Target: protein-L-isoaspartate O-methyltransferase from the Microgenomates group.

Target sequence: MTTREEMLETIRRYGVVDERVLAVLAGVDRAKFIAKEWKGVAYEDRPIPIGHEQTISQPYTVARMIELLVQSAKFIVQSSKVLEIGTGSGWQTGILAKLFAQVYSVEVIPELAERAGEILGKLKVQNAKLKVGDGKEGWREFAPYDGIICGANAQEAPRAWGDESKGGDEMGEF

Starting antibody Fv, with heavy (HC) and light (LC) chains each numbered sequentially: VH: EVQLQESGPGLVKPGGSLSLSCAASGFTFSDYDMSWVRQTPERGLEWVAYIDDDGDTTYAPSTVKGRFTVSRDNAKNTLYLQMNSLTSEDTAVYYCAASDGFWIFIFFYWGQGTLVTVSS VL: DIQMTQSPASLSASVGDRVTITCRASENVYFLLAWYQQKPGKSPKLLVYNADTLQEGVPSRFSGSGSGTDFSLTISSLQPEDFATYYCQHAFTQPVTFGSGTKLEIK

Backbone model:
Amino acid sequence: MTTREEMLETIRRYGVVDERVLAVLAGVDRAKFIAKEWKGVAYEDRPIPIGHEQTISQPYTVARMIELLVQSAKFIVQSSKVLEIGTGSGWQTGILAKLFAQVYSVEVIPELAERAGEILGKLKVQNAKLKVGDGKEGWREFAPYDGIICGANAQEAPRAWGDESKGGDEMGEF
Amino acid sequence: EVQLQESGPGLVKPGGSLSLSCAASGFTFSDYDMSWVRQTPERGLEWVAYIDDDGDTTYAPSTVKGRFTVSRDNAKNTLYLQMNSLTSEDTAVYYCAASDGFWIFIFFYWGQGTLVTVSS
Amino acid sequence: DIQMTQSPASLSASVGDRVTITCRASENVYFLLAWYQQKPGKSPKLLVYNADTLQEGVPSRFSGSGSGTDFSLTISSLQPEDFATYYCQHAFTQPVTFGSGTKLEIK
Repeated sequence: MTTREEMLETIRRYGVVDERVLAVLAGVDRAKFIAKEWKGVAYEDRPIPIGHEQTISQPYTVARMIELLVQSAKFIVQSSKVLEIGTGSGWQTGILAKLFAQVYSVEVIPELAERAGEILGKLKVQNAKLKVGDGKEGWREFAPYDGIICGANAQEAPRAWGDESKGGDEMGEF
Repeated sequence: EVQLQESGPGLVKPGGSLSLSCAASGFTFSDYDMSWVRQTPERGLEWVAYIDDDGDTTYAPSTVKGRFTVSRDNAKNTLYLQMNSLTSEDTAVYYCAASDGFWIFIFFYWGQGTLVTVSS
Repeated sequence: DIQMTQSPASLSASVGDRVTITCRASENVYFLLAWYQQKPGKSPKLLVYNADTLQEGVPSRFSGSGSGTDFSLTISSLQPEDFATYYCQHAFTQPVTFGSGTKLEIK
């Protein structure tokens, strides 16, 4: 059975070296965002089902995307706000909330947004706002953002994201 | 306002068993991971059991694994520790402790402690 | 298991002194380190978590620092109520472990 320490070692071995990112991944427990029947494999470096035909993303992918976002920013991370497209389980949202001043997260599937909000609320995360909506529309009310991050399945950066970003999203073209 | 209160002290002969409970109030018990930590002058503080907020995941270190079983009842706001096959090395003050889940293994609240004595 | 080595084991100081105690982890624990205060006959009380974050209600004369393997707790101006035993604890991986303690005594 894979441990959290082994998960972090795998992520490091694959090339993630930013100690702030690694420490926050260590501290924000992935198992809290996973259904009971899957908790025994929570720290394996693979996607895990979270219902509604969605997954909590592979740990390496989450770590690498956040590392790229942090490295591309010349701003003070603690004073910055970011837009997340695809709340999913809420795990990445929780990690972003520990790194950035404000997180705005858009989820198209209402049931996932509600569950993620419930978990983040239980964990006392106060600097993340969630919205049910079309990720292609962004969240213009709180624009501009210091960075934009999205899931691995994003095909193209929507025009709305370009208008909302101060310097473009390093991860928005996956 | 936050209160964790362990069951009263216990005296047990070697090889015996003892159950501890910890009653919680003043916070939302089901939001917190819970642990048992014991203390002796010689060995200091030792983490001996963990249970997550839903009761789905438990842990016990090798020193007590197979002998100690942790459980919780979120409807009763109560944490339990079943201790079997006790030896004199299990004599300690036992604390229940609460972690707020976001920073796991940080013990934000502690009980008053209860003395368990294992002697012949 | 990760060993936590505290030093000194005991320390004598006067009210008003600046005191620093140290904690060394045998392996990298990142910033996942906590400090607890324990007075005789009482349970431990959280002072600092994540190496340098003060718990709510803890006086500002307490501060924590460090990352990786080397950590310290500083009391900038010692008060009479600060005479106690102090423990560090890593929060990185199971099993979590504590240091052996530093007893701070009045001189």

All structures and binding effects here are computed and would need testing in the laboratory.

## Candidate 1

Q: HC Phe102 in CDR-H3 packs against target Val28, Lys98, Leu123 and Val125. LC Leu32 touches target Ala26, and LC Phe92 touches target Glu5, Leu8 and Ala26. What does HC p.Phe102Leu / LC p.Leu32Ile / LC p.Phe92Leu do?

A: It ranks far lower than the starting baseline, with no reliable binding pose. Losing two aromatic rings may leave too little packing surface, but no mutation can be singled out.

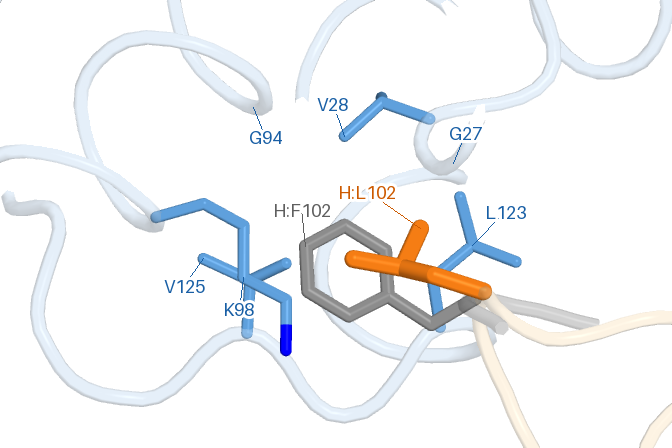
HC p.Phe102Leu near target Val28, Lys98, Leu123 and Val125, with the old side chain gray, the new one orange and target residues blue. Dashes in these pictures mark polar contacts in a single prediction; only those that persist from model to model count as bonds in the text.

## Candidate 2

Q: HC Asp31 in CDR-H1 forms a salt bridge with target Lys124 and rests against target Lys122. How does HC p.Asp31Leu fare?

A: Predicted affinity decreases, and the pose becomes uncertain. Leucine cannot pair with a positive charge, so the lost bridge is the likely cost.

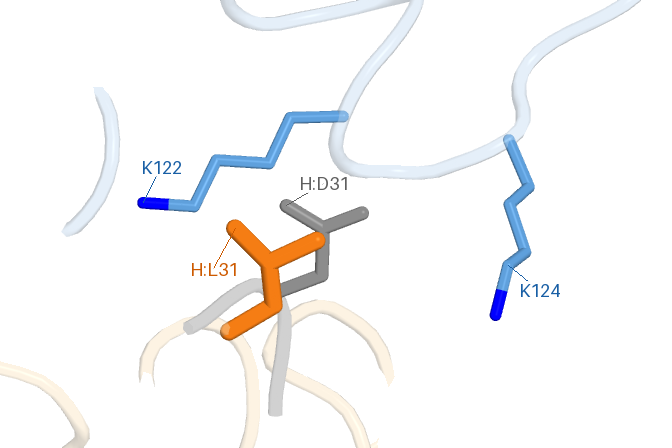
HC p.Asp31Leu beside target Lys122 and Lys124.

## Candidate 3

Q: HC Ile104 in CDR-H3 lies against target Arg4 and Asp29. What follows from HC p.Ile104Gly?

A: The ranking is about the same, and the baseline stays. Glycine makes no lasting contact, while HC Asp56 gains packing against target Lys39. Isoleucine's greasy bulk apparently adds little between two charged residues.

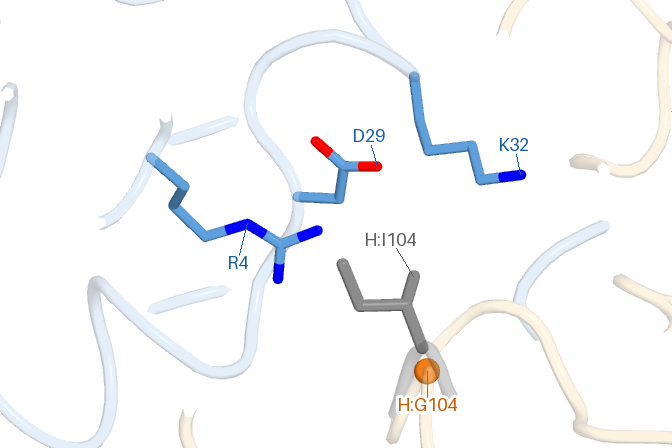
HC p.Ile104Gly with target Arg4, Asp29 and Lys32.

## Candidate 4

Q: HC Ile104 touches target Arg4 and Asp29, and LC Phe92 in CDR-L3 covers target Glu5, Leu8 and Ala26. LC Gln94 has no stable contact. What about HC p.Ile104Leu / LC p.Phe92Leu / LC p.Gln94Asp?

A: This candidate ranks higher and becomes the baseline. HC Leu104 keeps the packing and adds a backbone-to-backbone hydrogen bond with target Gly27. LC Leu92 makes a backbone hydrogen bond to target Arg4, and LC Asp94 remains unengaged. Elsewhere, LC Asn28 gains a hydrogen bond to target Glu19. The loops may settle better, though the three mutations' contributions cannot be separated.

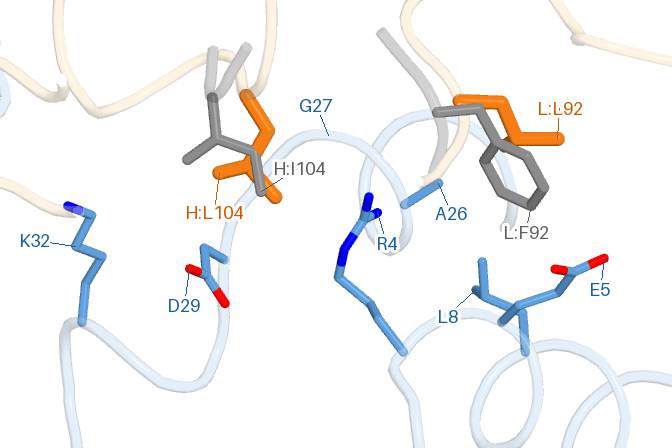
HC p.Ile104Leu / LC p.Phe92Leu among target Arg4, Glu5, Leu8, Ala26, Gly27 and Asp29.

## Candidate 5

Q: HC Tyr32 grazes target Lys124, while HC Asp53 in CDR-H2 bridges to target Lys32 and Lys122. What is the effect of HC p.Tyr32Trp / HC p.Asp53Arg?

A: The pair is predicted to diminish binding sharply, and no convincing pose emerges. Arginine between lysines probably turns attraction into repulsion, though the bulkier tryptophan may also contribute.

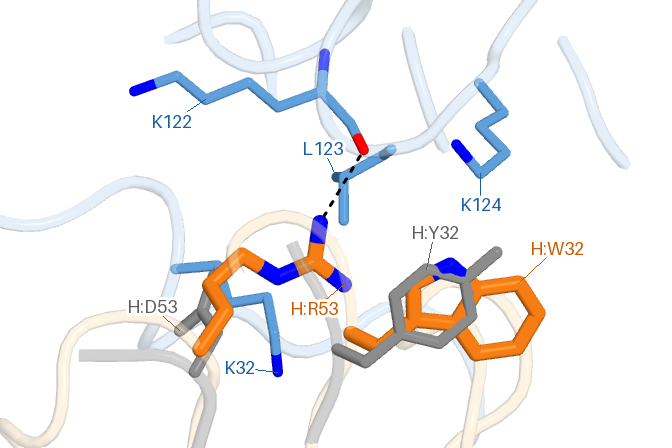
HC p.Tyr32Trp / HC p.Asp53Arg near target Lys32, Lys122 and Lys124.

## Candidate 6

Q: HC Tyr32 brushes target Lys124, and HC Asp52 only skims target Lys32 and Lys39. LC Tyr30 in CDR-L1 lies on the target helix at Glu19, Leu22 and Ala23. How does HC p.Tyr32Phe / HC p.Asp52Trp / LC p.Tyr30Asp compare?

A: It ranks much lower, without a dependable pose. Plausible causes include replacing a packing ring with an acid beside target Glu19, and removing an acid near the lysines.

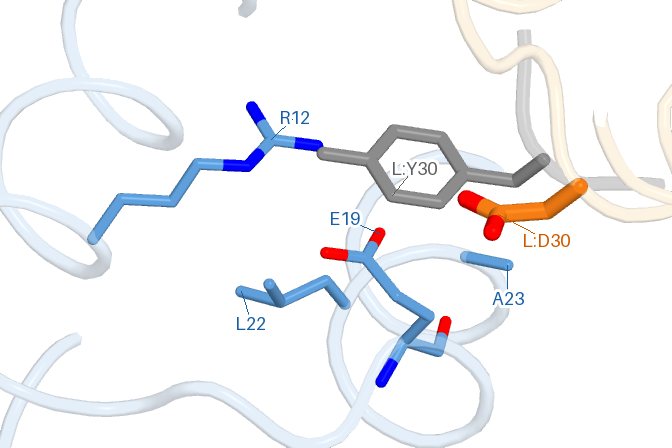
LC p.Tyr30Asp with target Arg12, Glu19, Leu22 and Ala23.

## Candidate 7

Q: HC Leu104 packs against target Arg4 and Asp29, and its backbone bonds to target Gly27. What does HC p.Leu104Ser bring?

A: Predicted affinity increases, making this the baseline. Serine hydrogen-bonds to target Arg4, and LC Tyr30 gains contact with target Leu8, although HC Asp56 loses its salt bridge to target Lys36. A small polar group seems to suit this charged spot better than a hydrocarbon.

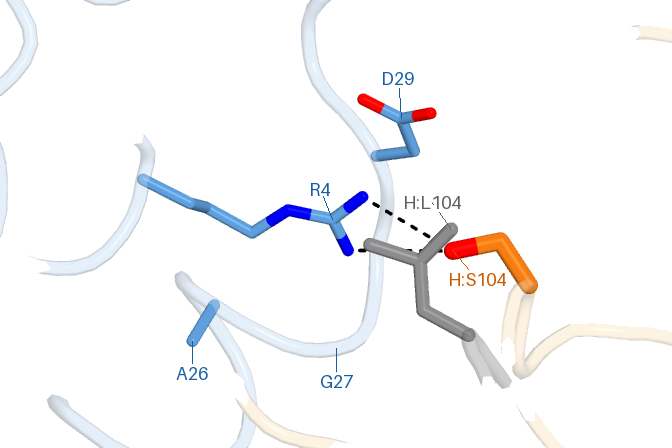
HC p.Leu104Ser with target Arg4, Ala26, Gly27 and Asp29.

## Candidate 8

Q: HC Thr57 in CDR-H2 just reaches target Lys39, and LC Ala91 in CDR-L3 has no regular contact. How does HC p.Thr57Val / LC p.Ala91Ser perform?

A: The pair is predicted to boost binding and is carried forward as the baseline. HC Val57 packs against target Lys39, plausibly along its hydrocarbon stem. LC Ser91 makes no steady contact, but LC Leu32 now meets target Ala23. Either mutation could be responsible.

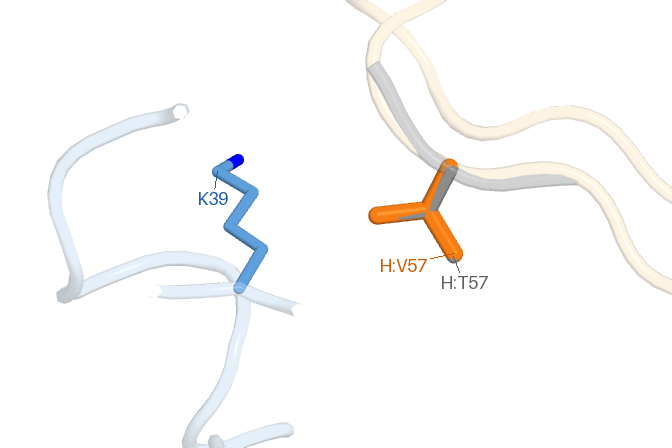
HC p.Thr57Val beside target Lys39.

## Candidate 9

Q: In this baseline, HC Phe102 rests on target Lys98. What happens with HC p.Phe102Arg?

A: Predicted affinity decreases steeply, and the pose is unreliable. A ring can lie along a lysine's stem, whereas arginine likely brings like charges together.

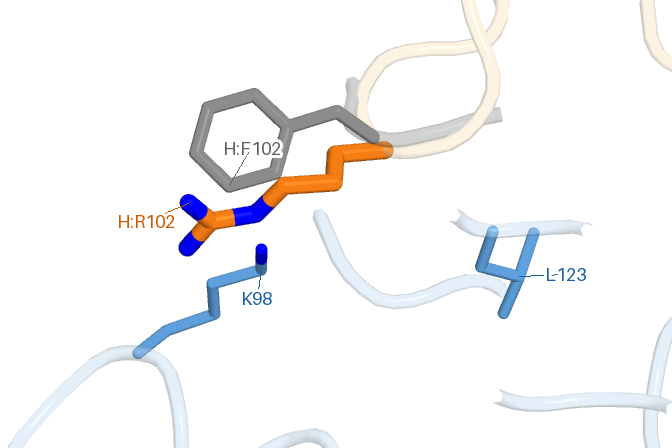
HC p.Phe102Arg, laid onto the earlier design's pose, near target Lys98 and Leu123.

## Candidate 10

Q: HC Ser104 hydrogen-bonds to target Arg4. Where does HC p.Ser104Gln rank?

A: It ranks far lower. Glutamine keeps the hydrogen bond and adds packing on target Arg4, and HC Asp56 regains its bridge to target Lys36. However, LC Tyr30, Phe31 and Leu32 lose contact with target Leu8, Arg20 and Ala23, respectively. The longer polar side chain may shift the light chain's seating, outweighing the local gain.

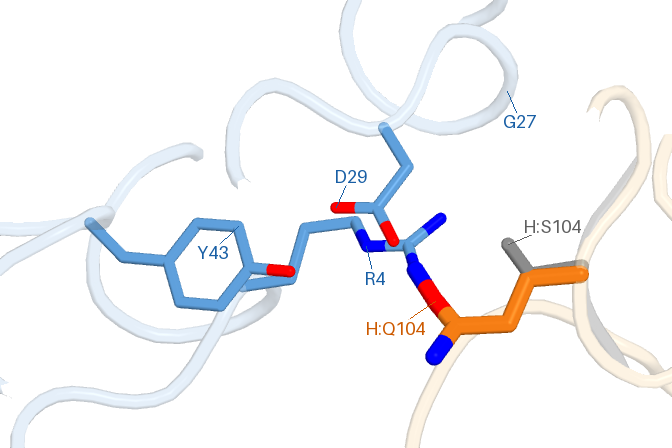
HC p.Ser104Gln with target Arg4, Gly27, Asp29 and Tyr43.

## Candidate 11

Q: HC Asp33 pairs with target Lys32, HC Phe105 packs against target Arg4, and LC Phe31 covers target Arg20, Ala23 and Val24. What comes of HC p.Asp33Phe / HC p.Phe105Leu / LC p.Phe31Leu?

A: The set is predicted to diminish binding greatly, leaving no trustworthy pose. It removes a salt bridge and two contacting rings, and any of these losses could matter.

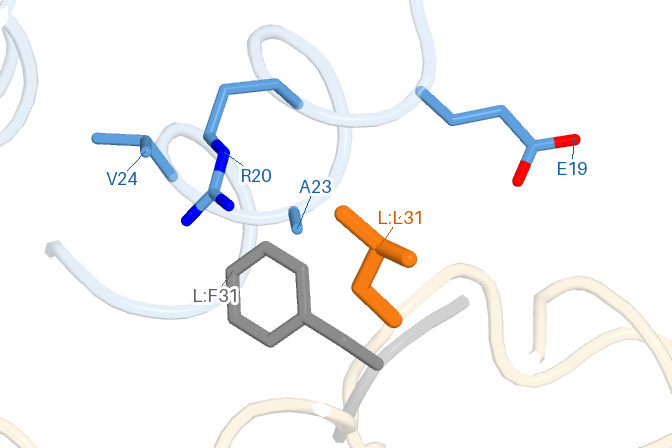
LC p.Phe31Leu over target Glu19, Arg20, Ala23 and Val24.

## Candidate 12

Q: HC Ser104 bonds to target Arg4, while LC Leu92 and Thr93 both lean on target Glu5. How does HC p.Ser104Asp / LC p.Leu92Pro / LC p.Thr93Asn do?

A: This candidate ranks much lower and has no well-defined pose. Aspartate could pair with target Arg4 but also lies near target Asp29, and proline may distort CDR-L3. The cause remains unresolved.

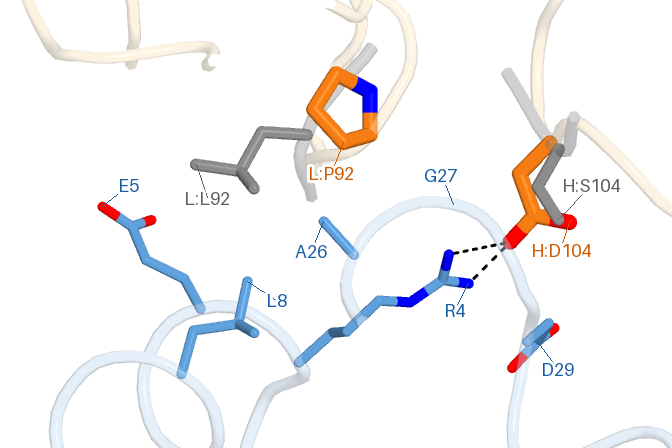
HC p.Ser104Asp / LC p.Leu92Pro near target Arg4, Glu5, Leu8 and Asp29.

## Candidate 13

Q: HC Tyr32 has only a glancing contact with target Lys124, while LC Tyr30 spans target Leu8, Glu19, Leu22 and Ala23. What does HC p.Tyr32Asn / LC p.Tyr30His change?

A: Predicted affinity decreases markedly, with no secure pose. The smaller, more polar histidine may cover this largely hydrophobic patch poorly, and asparagine could also unsettle CDR-H1.

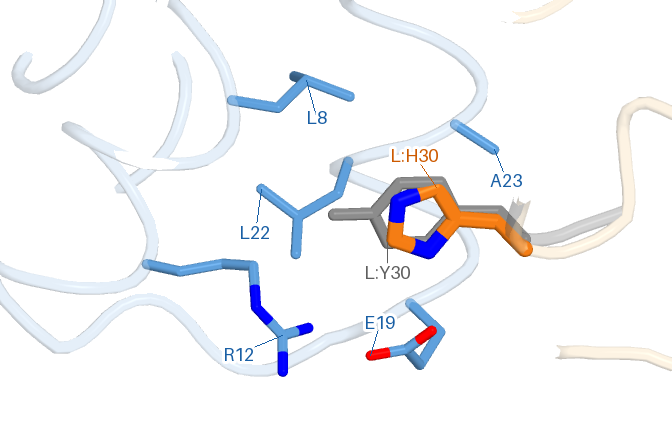
LC p.Tyr30His, laid onto the earlier design's pose, with target Leu8, Glu19, Leu22 and Ala23.

## Candidate 14

Q: LC Phe31 sits on target Arg20, Ala23 and Val24, and LC Asp94 grazes target Thr3. What is the result of LC p.Phe31Trp / LC p.Asp94Gln?

A: The pair ranks far lower, and its placement is uncertain. Tryptophan may be too large for this helix face, although the lost negative charge could matter too.

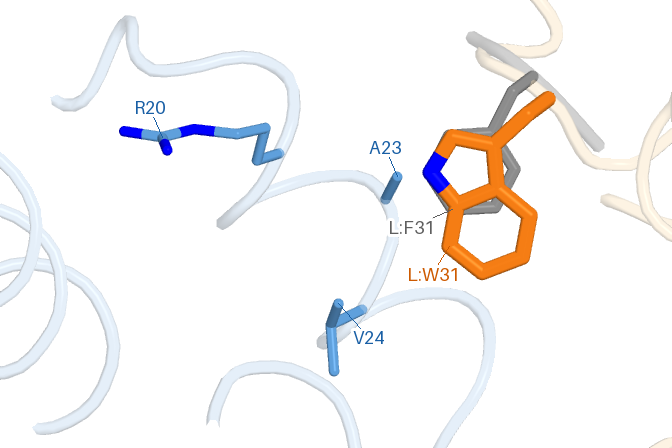
LC p.Phe31Trp against target Arg20, Ala23 and Val24.

## Candidate 15

Q: LC Leu92 packs against target Glu5. How does LC p.Leu92Met fare?

A: It is predicted to diminish binding substantially, and no reliable pose is found. The contacts do not explain so large an effect from a conservative swap.

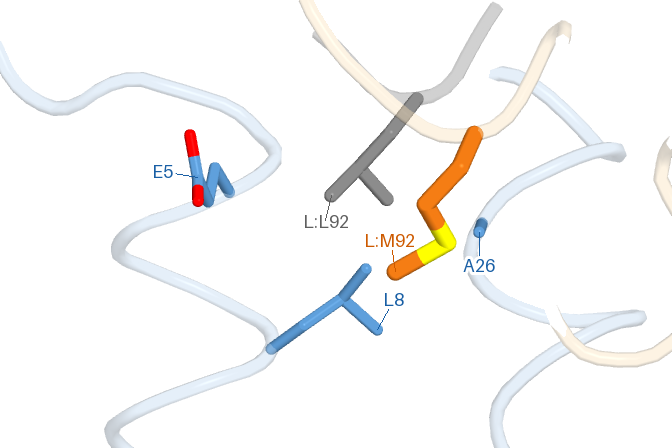
LC p.Leu92Met near target Glu5, Leu8 and Ala26.

## Candidate 16

Q: With LC Leu92 still against target Glu5, what does LC p.Leu92Glu do?

A: Predicted affinity decreases sharply, without a credible pose. Repulsion from target Glu5 is plausible, but neutral methionine also fares badly, so shape may matter as well.

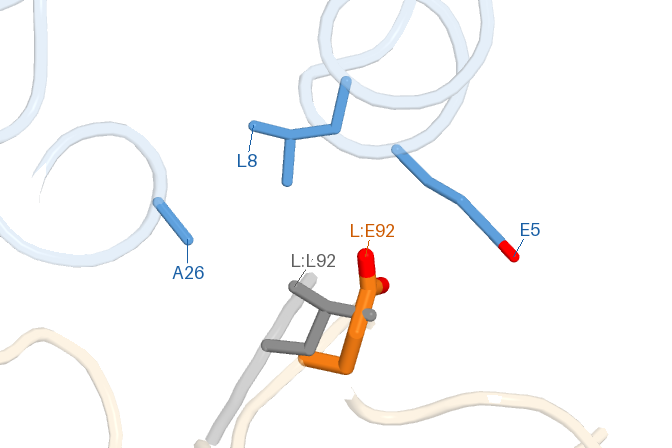
LC p.Leu92Glu near target Glu5, Leu8 and Ala26.

## What the predictions favor

Candidate 8 is the overall best. It ranks far higher than the start, has a confidently predicted interface, and carries HC p.Thr57Val / HC p.Ile104Ser / LC p.Ala91Ser / LC p.Phe92Leu / LC p.Gln94Asp.

Final sequence: VH: EVQLQESGPGLVKPGGSLSLSCAASGFTFSDYDMSWVRQTPERGLEWVAYIDDDGDVTYAPSTVKGRFTVSRDNAKNTLYLQMNSLTSEDTAVYYCAASDGFWSFIFFYWGQGTLVTVSS VL: DIQMTQSPASLSASVGDRVTITCRASENVYFLLAWYQQKPGKSPKLLVYNADTLQEGVPSRFSGSGSGTDFSLTISSLQPEDFATYYCQHSLTDPVTFGSGTKLEIK

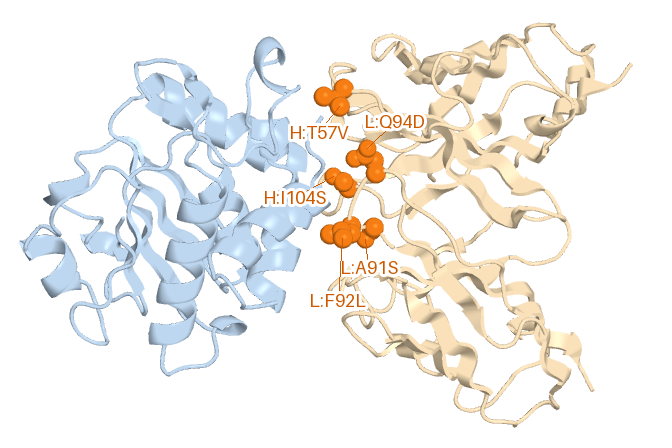
The final complex, with the target pale blue, the binder pale orange and side chains that differ from the start as orange spheres.

The predictions favor acids facing target Lys32, Lys39, Lys122 and Lys124, supplied by HC Asp31, Asp33, Asp52, Asp53, Asp54 and Asp56. HC Val57 adds nonpolar packing on target Lys39.

They also favor aromatic cover for the target helix from Glu19 to Gly27, through LC Tyr30, LC Phe31 and HC Trp103, with LC Asn28 hydrogen-bonding to target Glu19. Target Lys98 suits the ring of HC Phe102. Target Arg4 prefers a small hydrogen-bonding serine at HC 104, with HC Phe105 packed alongside, and target Glu5 is best met by leucine at LC 92.

The models argue against positive charge facing the lysines, glutamine at HC 104, and methionine or glutamate at LC 92. Removing the bridging acids or resizing the CDR-L1 rings also looks unfavorable, though most of that evidence comes from combined mutations.